Student: The target is a Mur ligase C-terminal domain-containing protein from Akkermansiaceae: MERDTSLRGLHNIENTMAAFAACKAIGISAKTMREALHGYAPPPHRCELIATLDGVEYLNDSKATNLHALESALRSQTRPIVLIAGGKDKGLDYSSVVPLLKEKALATITFGQIARPLAALFSNAVASQSVLTLAEAVTAARSLAPHGSTILLSPGTSSFDQFTGYEQRGNAFRDIVHQLR

The starting design is a 67-residue minibinder: SLEEEQRRVQRLQKRLAIAIDVARERAPGAGGRERRALEQLIEILLDILSDLDEEDEILEAERRRQQ

Predicted starting complex, target first:
């Protein structure tokens, strides 16, 4: 299958029919968007469990390129987490994440272009430190994560400072984690 | 034009952000079946929004290359 043009590949069925006509002009229904597209399967890189090592789960949420996705990932966690977040500076205001971190996180490790200011902000909630690379972030997170916790990569922003897209970032995370033992 | 396409993408990003907020507000008060559908809808919208985020950046980079 398919023909694929670079522009066509970016449009994904005209952005899924302009996101169900902006959820039917904010009234939602149409039988709650046909029962939320019956049988929907989450894509790779959305809170994907990629390993459990020494009683610690590793979740890949590299597709979290925005605050809504980061917030969703945090709200869905039932185990204590060490959050790995960061990437390209897009001028986003992460203050809304701080209360969720107080509730859900044991620590954060920040990386990428926004690593330092993000760690400073997140330190208002939990112990936070900045590193340069994703590999360093995994190493730091592993040293902090106790048995029964989750190391969650949920960056909350663009990957384009260090990667060609969230898929490459997620694959890098998976590769780094698989090299652990 | 690339500018027109980027404006379209950015507008849809905003509309999806609003739709996600609305769905989140409705889900707790909804019945079990509707709540699950709203929660799954949020995940679908986040999936689309993340792809729009990257589309926006690709369009921005292409615009800069043409200037």
């Amino acid at each position: 299958m398919e023909r694929d043009t670079s522009l066509r590949g970016l449009h994904n069925i005209e952005n899924t029919m302009a996101a169900f006509a902006a959820c039917k002009a904010i009234g939602i229904s149409a039988k709650t968007m046909r029962e939320a597209l019956h049988g929907y399967a989450p894509p790779p890189h959305r809170c994907e469990l990629i390993a459990t090592l020494d009683g610690v789960e590793y979740l890949n949420d590299s597709k979290a390129t925005n605050l809504h996705a980061l917030e969703s990932a945090l709200r869905s966690q039932t185990r204590p987490i060490v959050l790995i977040a960061g990437g390209k500076d897009k001028g986003l205001d992460y203050s809304s994440v701080v209360p969720l971190l107080k509730e859900k996180a044991l620590a954060t490790i920040t990386f990428g272009q926004i690593a330092r200011p993000l760690a400073a902000l997140f330190s208002n909630a939990v112990a936070s430190q900045s590193v340069l690379t994703l590999a360093e972030a995994v190493t730091a997170a592993r040293s902090l994560a106790p048995h029964g916790s989750t190391i969650l990569l949920s960056p909350g922003t663009s990957s384009f400072d260090q990667f060609t897209g969230y898929e490459q970032r997620g694959n890098a995370f998976r590769d780094i984690v698989h090299q652990l033992r | 034009s690339l500018e027109e396409e980027q404006r379209r993408v950015q507008r849809l990003q905003k509309r999806l952000a609003i739709a996600i907020d609305v769905a989140r507000e409705r889900a707790p008060g909804a019945g079990g079946r509707e709540r699950r559908a709203l929660e799954q809808l949020i995940e679908i919208l986040l999936d689309i929004l993340s792809d729009l985020d990257e589309e926006d950046e690709i369009l921005e980079a292409e615009r800069r290359r043409q200037q």

What does the site look like?

Tutor: All structures and outcomes here are computed, and none of these binders has been made or measured. The binder has two helices. Helix 1 touches target residues including Asn15, Ala19 and His68. Helix 2 runs from a hydrophobic patch around target Phe20, Met33 and Leu37, past the polar Lys63, Thr65 and Asn66, to target Lys88, Lys90 and Phe160.

Student: The start is our incumbent, the best design so far. What does E57K do to it?

Tutor: Binder Glu57, in helix 2, forms salt bridges with target Lys88 and Lys90, hydrogen-bonds to Ser158 and rests against Phe160. Predicted affinity falls. Lysine keeps only the Phe160 contact, probably because a positive charge is unwelcome beside two target lysines.

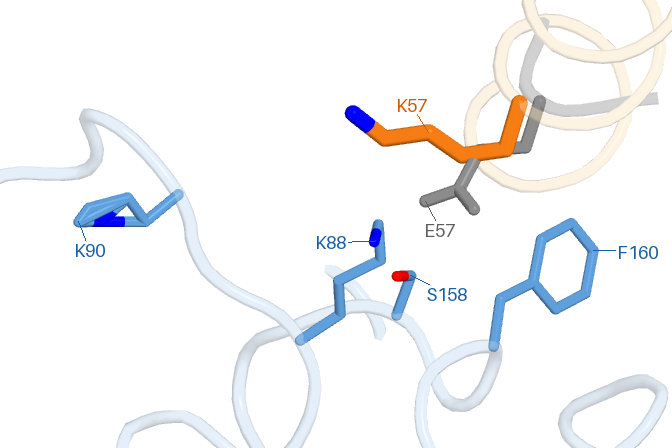
E57K, with the old side chain gray, the new one orange, and target Lys88, Lys90, Ser158 and Phe160 blue. Only one of the repeated predictions is pictured each time, with dashes for its possible hydrogen bonds; only those that persist from model to model count as bonds in the text.

Student: What about R15I/R26F?

Tutor: In helix 1, Arg15 lies against target Ala22, and Arg26 hydrogen-bonds to the backbone of target Gly27. The design ranks better and becomes the incumbent. Ile15 only grazes target Met17, and Phe26 has no steady partner in this model, so the contacts don't explain the gain.

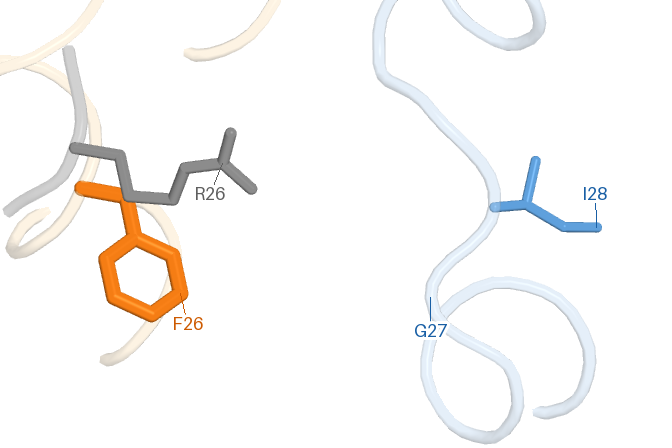
R26F beside target Gly27 and Ile28.

Student: How does Q13N/A19W/L52Q/E55S fare?

Tutor: Binder Gln13 and Glu55 have no steady contacts in the incumbent, Ala19 brushes target Lys24, and Leu52 meets target Ile13. The set is predicted to be severely damaging. The binder can no longer be placed reliably, so its new contacts are unknown. A bulky tryptophan or a lost hydrophobic leucine could be responsible, but neither is isolated.

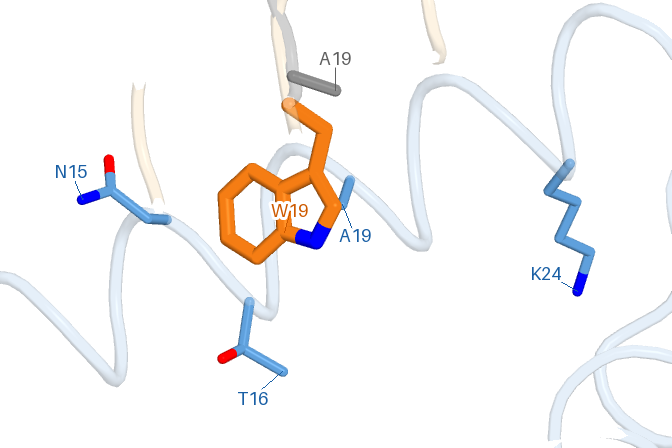
A19W with target Asn15, Thr16, Ala19 and Lys24.

Student: And Q40N?

Tutor: Gln40, in helix 2, leans on target Tyr40. The calculation disfavors the change. Asn40 meets target Ala36 instead, and the binder shifts, adding helix 1 contacts with target Asn15, Ala18 and Ala22. The shorter side chain may lack the reach this position needs.

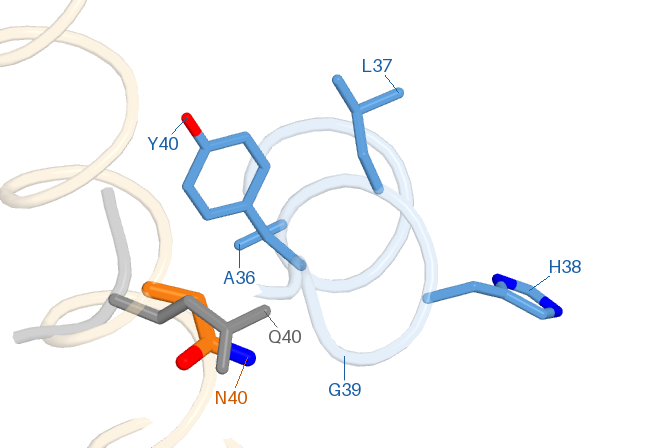
Q40N with target Ala36, Leu37 and Tyr40.

Student: What happens with A17L?

Tutor: Ala17, in helix 1, just reaches target His68. This design ranks worse. Leu17 presses against that histidine, but the binder moves: Ile20 loses target His68, Arg24 its salt bridge to target Glu71, and Asp53 its packing against target Thr65. The added bulk seems to displace more than it contributes.

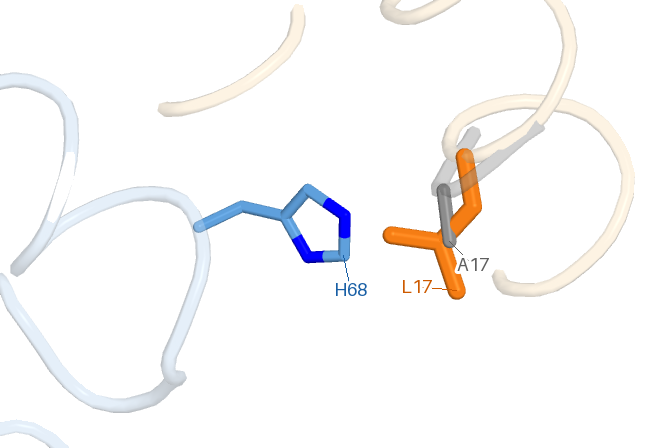
A17L next to target His68.

Student: What does L46I do?

Tutor: Leu46, in helix 2, sits against target His68 and Ala69. Predicted affinity rises, giving a new incumbent. Ile46 has the same partners, but the binder resettles. Arg8 gains a hydrogen bond to target Asn15, Leu16 meets target Ala19 and Ala37 meets target Thr32, while Asp51 loses its bond to target Tyr166. Branching nearer the backbone may seat both helices better.

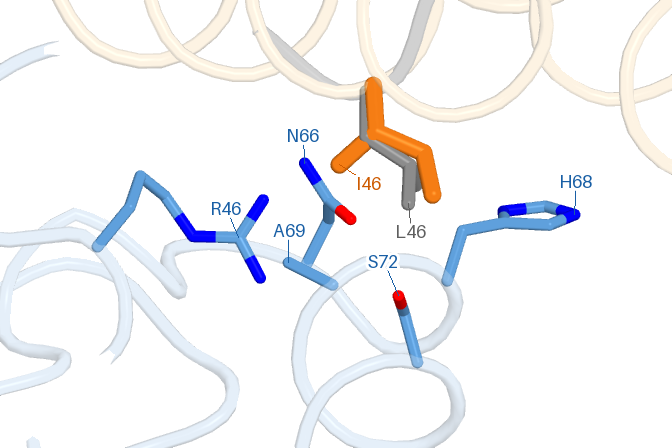
L46I among target Arg46, Asn66, His68, Ala69 and Ser72.

Student: How about E34D?

Tutor: Glu34, early in helix 2, skims target Thr32. The ranking is about the same, so the incumbent stays. Asp34 skims it too, and binder Ile44 picks up target Phe20. Such a marginal contact probably depends little on length.

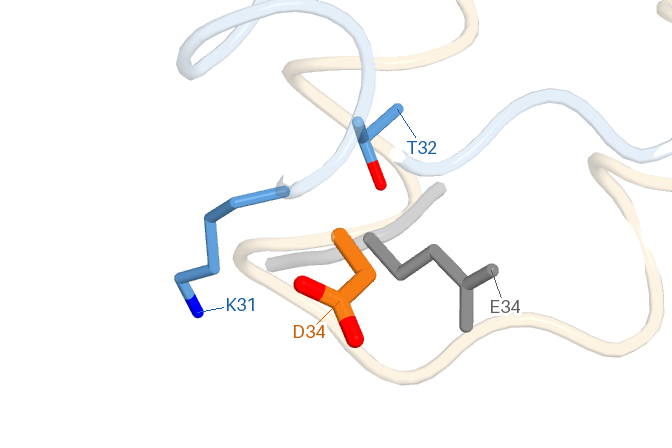
E34D near target Lys31 and Thr32.

Student: And I48Q/S50Y?

Tutor: In mid helix 2, Ile48 contacts target His11 and Thr16, while Ser50 hydrogen-bonds to target Thr65, Asn66 and the Lys63 backbone. Predicted affinity falls steeply, and no trustworthy arrangement of the complex emerges. Tyrosine may not fit the serine's polar niche, and glutamine may weaken the hydrophobic packing, but their effects can't be separated.

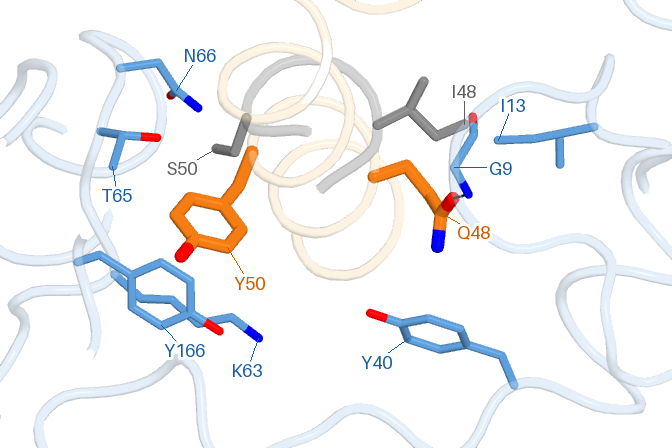
I48Q/S50Y with target Ile13, Lys63, Thr65, Asn66 and Tyr166.

Student: What comes of A17G/F26R?

Tutor: In the incumbent, the backbone of Ala17 hydrogen-bonds to target His68, and Phe26 rests on target Ile28. The pair is predicted to be tolerated, but isn't kept. Gly17 retains the bond, which needs no side chain, and Arg26 bonds to the backbone of target Ile26 and Gly27, perhaps trading one useful contact for another.

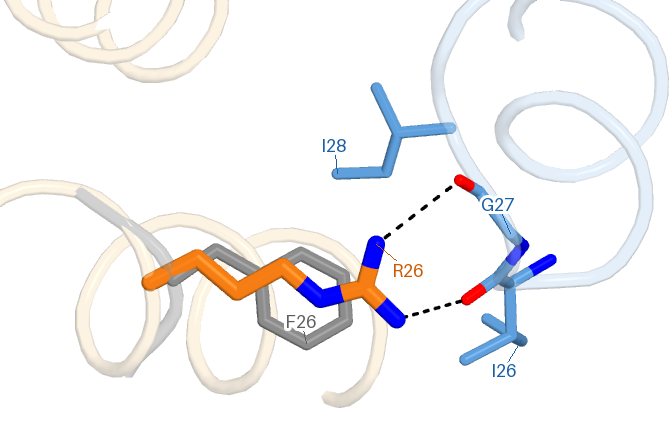
F26R beside target Ile26, Gly27 and Ile28.

Student: What about A23V/E34D/E43D/I44M?

Tutor: Binder Ala23 and Glu34 lightly touch target Ile28 and Thr32, respectively. Glu43 pairs with target Arg46 and hydrogen-bonds to Ser72, and Ile44 nestles against target Ala36, Leu37 and Tyr40. The design ranks level with the incumbent, which stays. Val23 grazes target Ile26, Asp34 has no steady partner, Asp43 loses both polar links, and Met44 contacts target Phe20 and Leu37. Gains and losses may cancel, or each may be small.

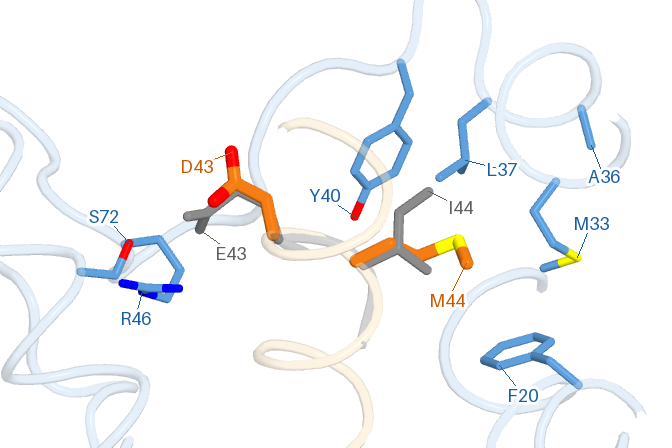
E43D/I44M with target Phe20, Leu37, Tyr40, Arg46 and Ser72.

Student: How does Q40R/E62A do?

Tutor: Binder Gln40 now hydrogen-bonds to the backbone of target Ala36 and lies against it and Tyr40, while Glu62 has no steady contact. Predicted affinity hardly moves, and the pair isn't adopted. Arg40 merely brushes target Leu37 and Ala62 stays free, which suggests the glutamine's hydrogen bond is dispensable.

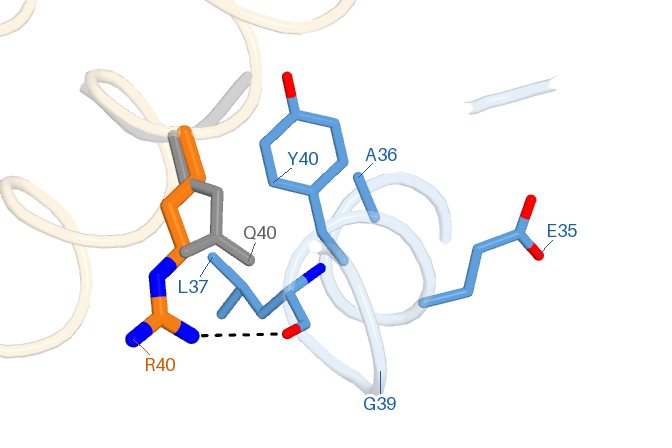
Q40R with target Ala36, Leu37 and Tyr40.

Student: And A17G/I42V/I46L/E62A?

Tutor: Binder Ala17 has its backbone bond to target His68, and Ile46 touches target His68 and Ala69. Ile42 and Glu62 make no lasting contact. The calculation strongly disfavors this design. Contacts at those positions are unchanged, but Phe26 loses target Ile28, Asp47 loses target Pro43, and Ser50 its bond to target Asn66. The return to leucine plausibly contributes, given the L46I result, though glycine and valine could also weaken the helices.

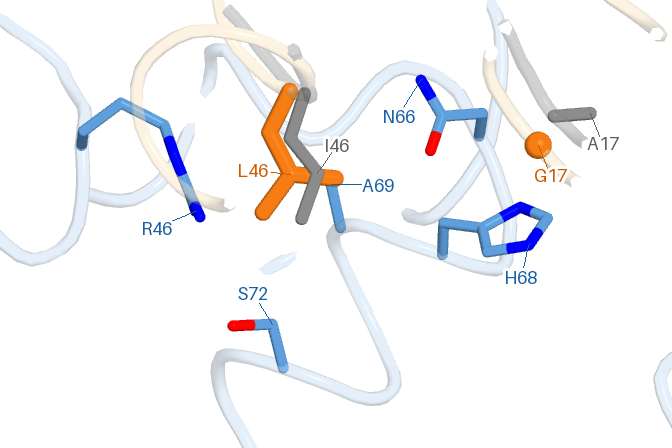
A17G/I46L with target Asn66, His68 and Ala69.

Student: What does Q40R do alone?

Tutor: It replaces the same glutamine, beside target Ala36 and Tyr40. The ranking is essentially unchanged, and the incumbent stands. Arg40 finds no steady partner, so this position's contacts appear optional. The penalty for asparagine may therefore owe more to the accompanying shift of the binder than to lost reach.

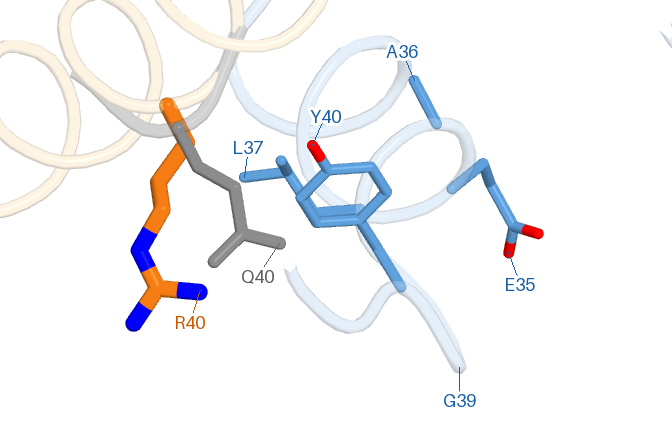
Q40R near target Glu35, Ala36, Gly39 and Tyr40.

Student: What about R24I/I46V/D53E/E57D?

Tutor: Binder Arg24 bonds to target Glu71 and the His68 backbone, and Ile46 sits on target His68 and Ala69. Asp53 hydrogen-bonds to target Thr65 and Asn66, and Glu57 bridges target Lys88 and Lys90. The design ranks far worse. Val46, Glu53 and Asp57 keep their main partners, but Ile24 loses the arginine's bonds. The binder shifts, and helix 1 loses contacts with target Asn15 and Ala19. Poorer seating is a likely cause, though no single change can be blamed.

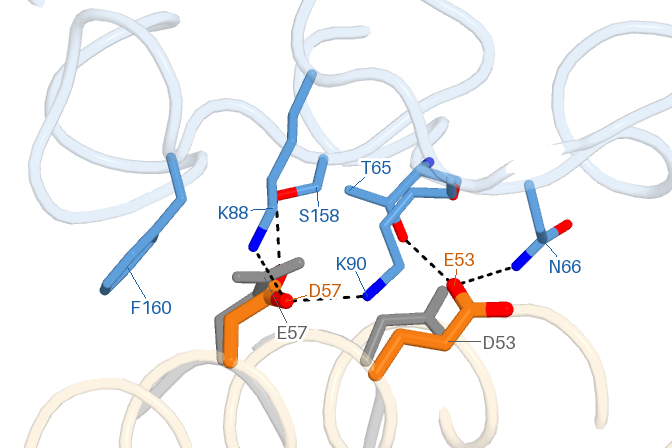
D53E/E57D with target Thr65, Asn66, Lys88, Lys90, Ser158 and Phe160.

Student: And A30S?

Tutor: Ala30 lies in the loop between the binder's helices, without steady target contact. The change is predicted to be neutral and is left behind. Serine finds no partner either, as one might expect away from the interface.

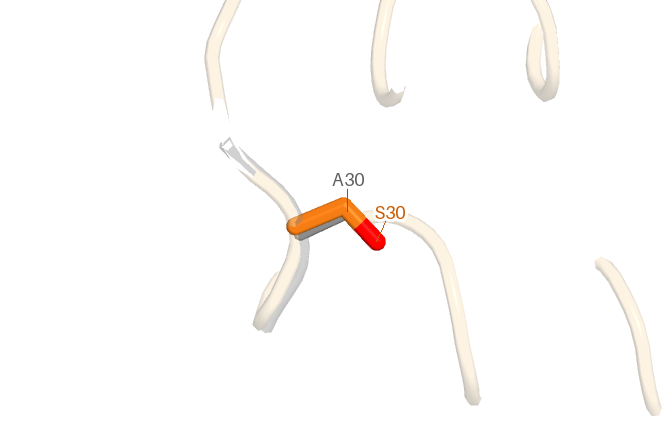
A30S, with no target residue close enough to draw.

Student: How does G29R/Q40R/E54D/E62A fare?

Tutor: Binder Gly29 and Glu62 have no steady partners, and Gln40 meets target Ala36 and Tyr40. Glu54 lies against target Phe160, Gly165 and Tyr166, bonding to the tyrosine's backbone. The set is predicted to be advantageous and becomes the incumbent. Asp54 keeps all those contacts except Gly165, Arg40 rests on target Ala36, and Arg29 and Ala62 stay free. Binder Asp51 also regains its hydrogen bond to target Tyr166. Since Q40R/E62A is neutral by itself, E54D or G29R probably matters, but neither is isolated.

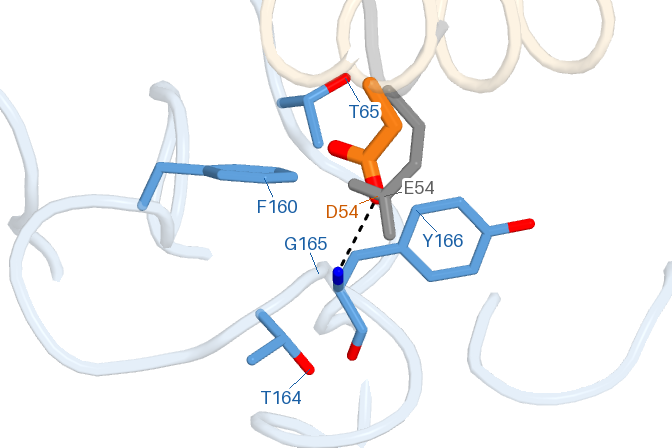
E54D with target Thr65, Phe160, Gly165 and Tyr166.

Student: What does I46M do?

Tutor: Binder Ile46 still sits against target His68 and Ala69. Predicted affinity drops sharply. Met46 leaves the histidine, lying on target Ala69 and Ser72 with a backbone bond to target Arg46. Binder Glu43 loses its links to target Arg46 and Ser72, and Ser50 swaps target Asn66 for Arg46. The longer side chain seems to disturb the surrounding polar network.

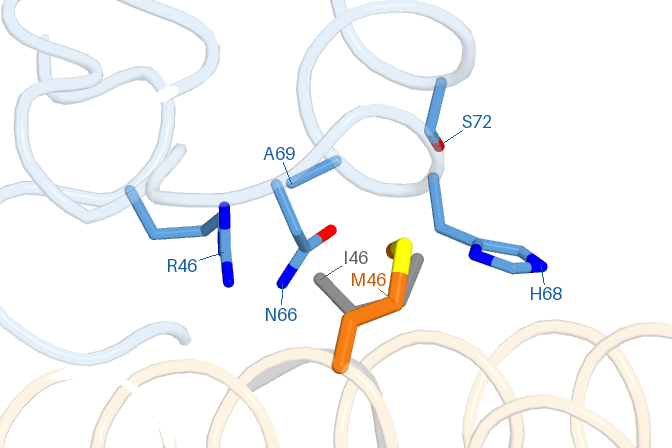
I46M among target Arg46, Asn66, His68, Ala69 and Ser72.

Student: And R33K?

Tutor: Arg33, early in helix 2, forms a salt bridge with target Glu35. The calculation has no clear preference, so the incumbent remains. Lys33 makes no steady contact, suggesting that this bridge contributes little.

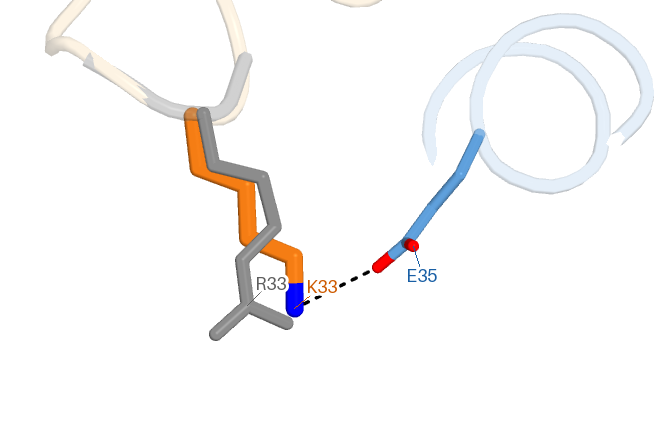
R33K beside target Glu35.

Student: Which design is best overall?

Tutor: The one carrying R15I/R26F/G29R/Q40R/L46I/E54D/E62A, which ranks far better than the start and has a confidently predicted interface: SLEEEQRRVQRLQKILAIAIDVAREFAPRAGGRERRALERLIEILIDILSDLDDEDEILEAARRRQQ

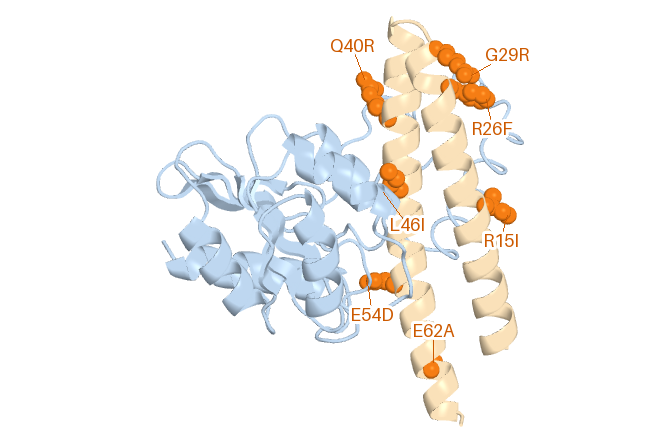
The final complex, with the target pale blue, the binder pale orange and side chains that differ from the start as orange spheres.

Student: So what does this target want from a binder?

Tutor: The predictions favor a helix 2 that matches each patch it crosses. Single changes give the clearest evidence: isoleucine at binder position 46, over leucine or methionine, against target His68 and Ala69, and glutamate over lysine at 57, facing target Lys88 and Lys90.

The best model also sets hydrophobic Leu41 and Ile44 on the patch around target Phe20 and Leu37, and Ile48 on target Thr16. Small, polar Ser50 and acidic Asp47, Asp51 and Asp53 engage target Arg46, Lys63, Thr65 and Asn66, while Asp54 meets target Phe160 and Tyr166. In helix 1, Ile20, Asp21 and Arg24 gather around target His68. These assignments rest on contacts or grouped changes, so they are less certain.

Binder positions 30, 33, 34 and 62 tolerate the substitutions tried, and 40 accepts arginine, though asparagine is disfavored. The predictions argue against bulk at 17, a long side chain at 46, positive charge at 57, and a polar residue at 48 combined with a large one at 50.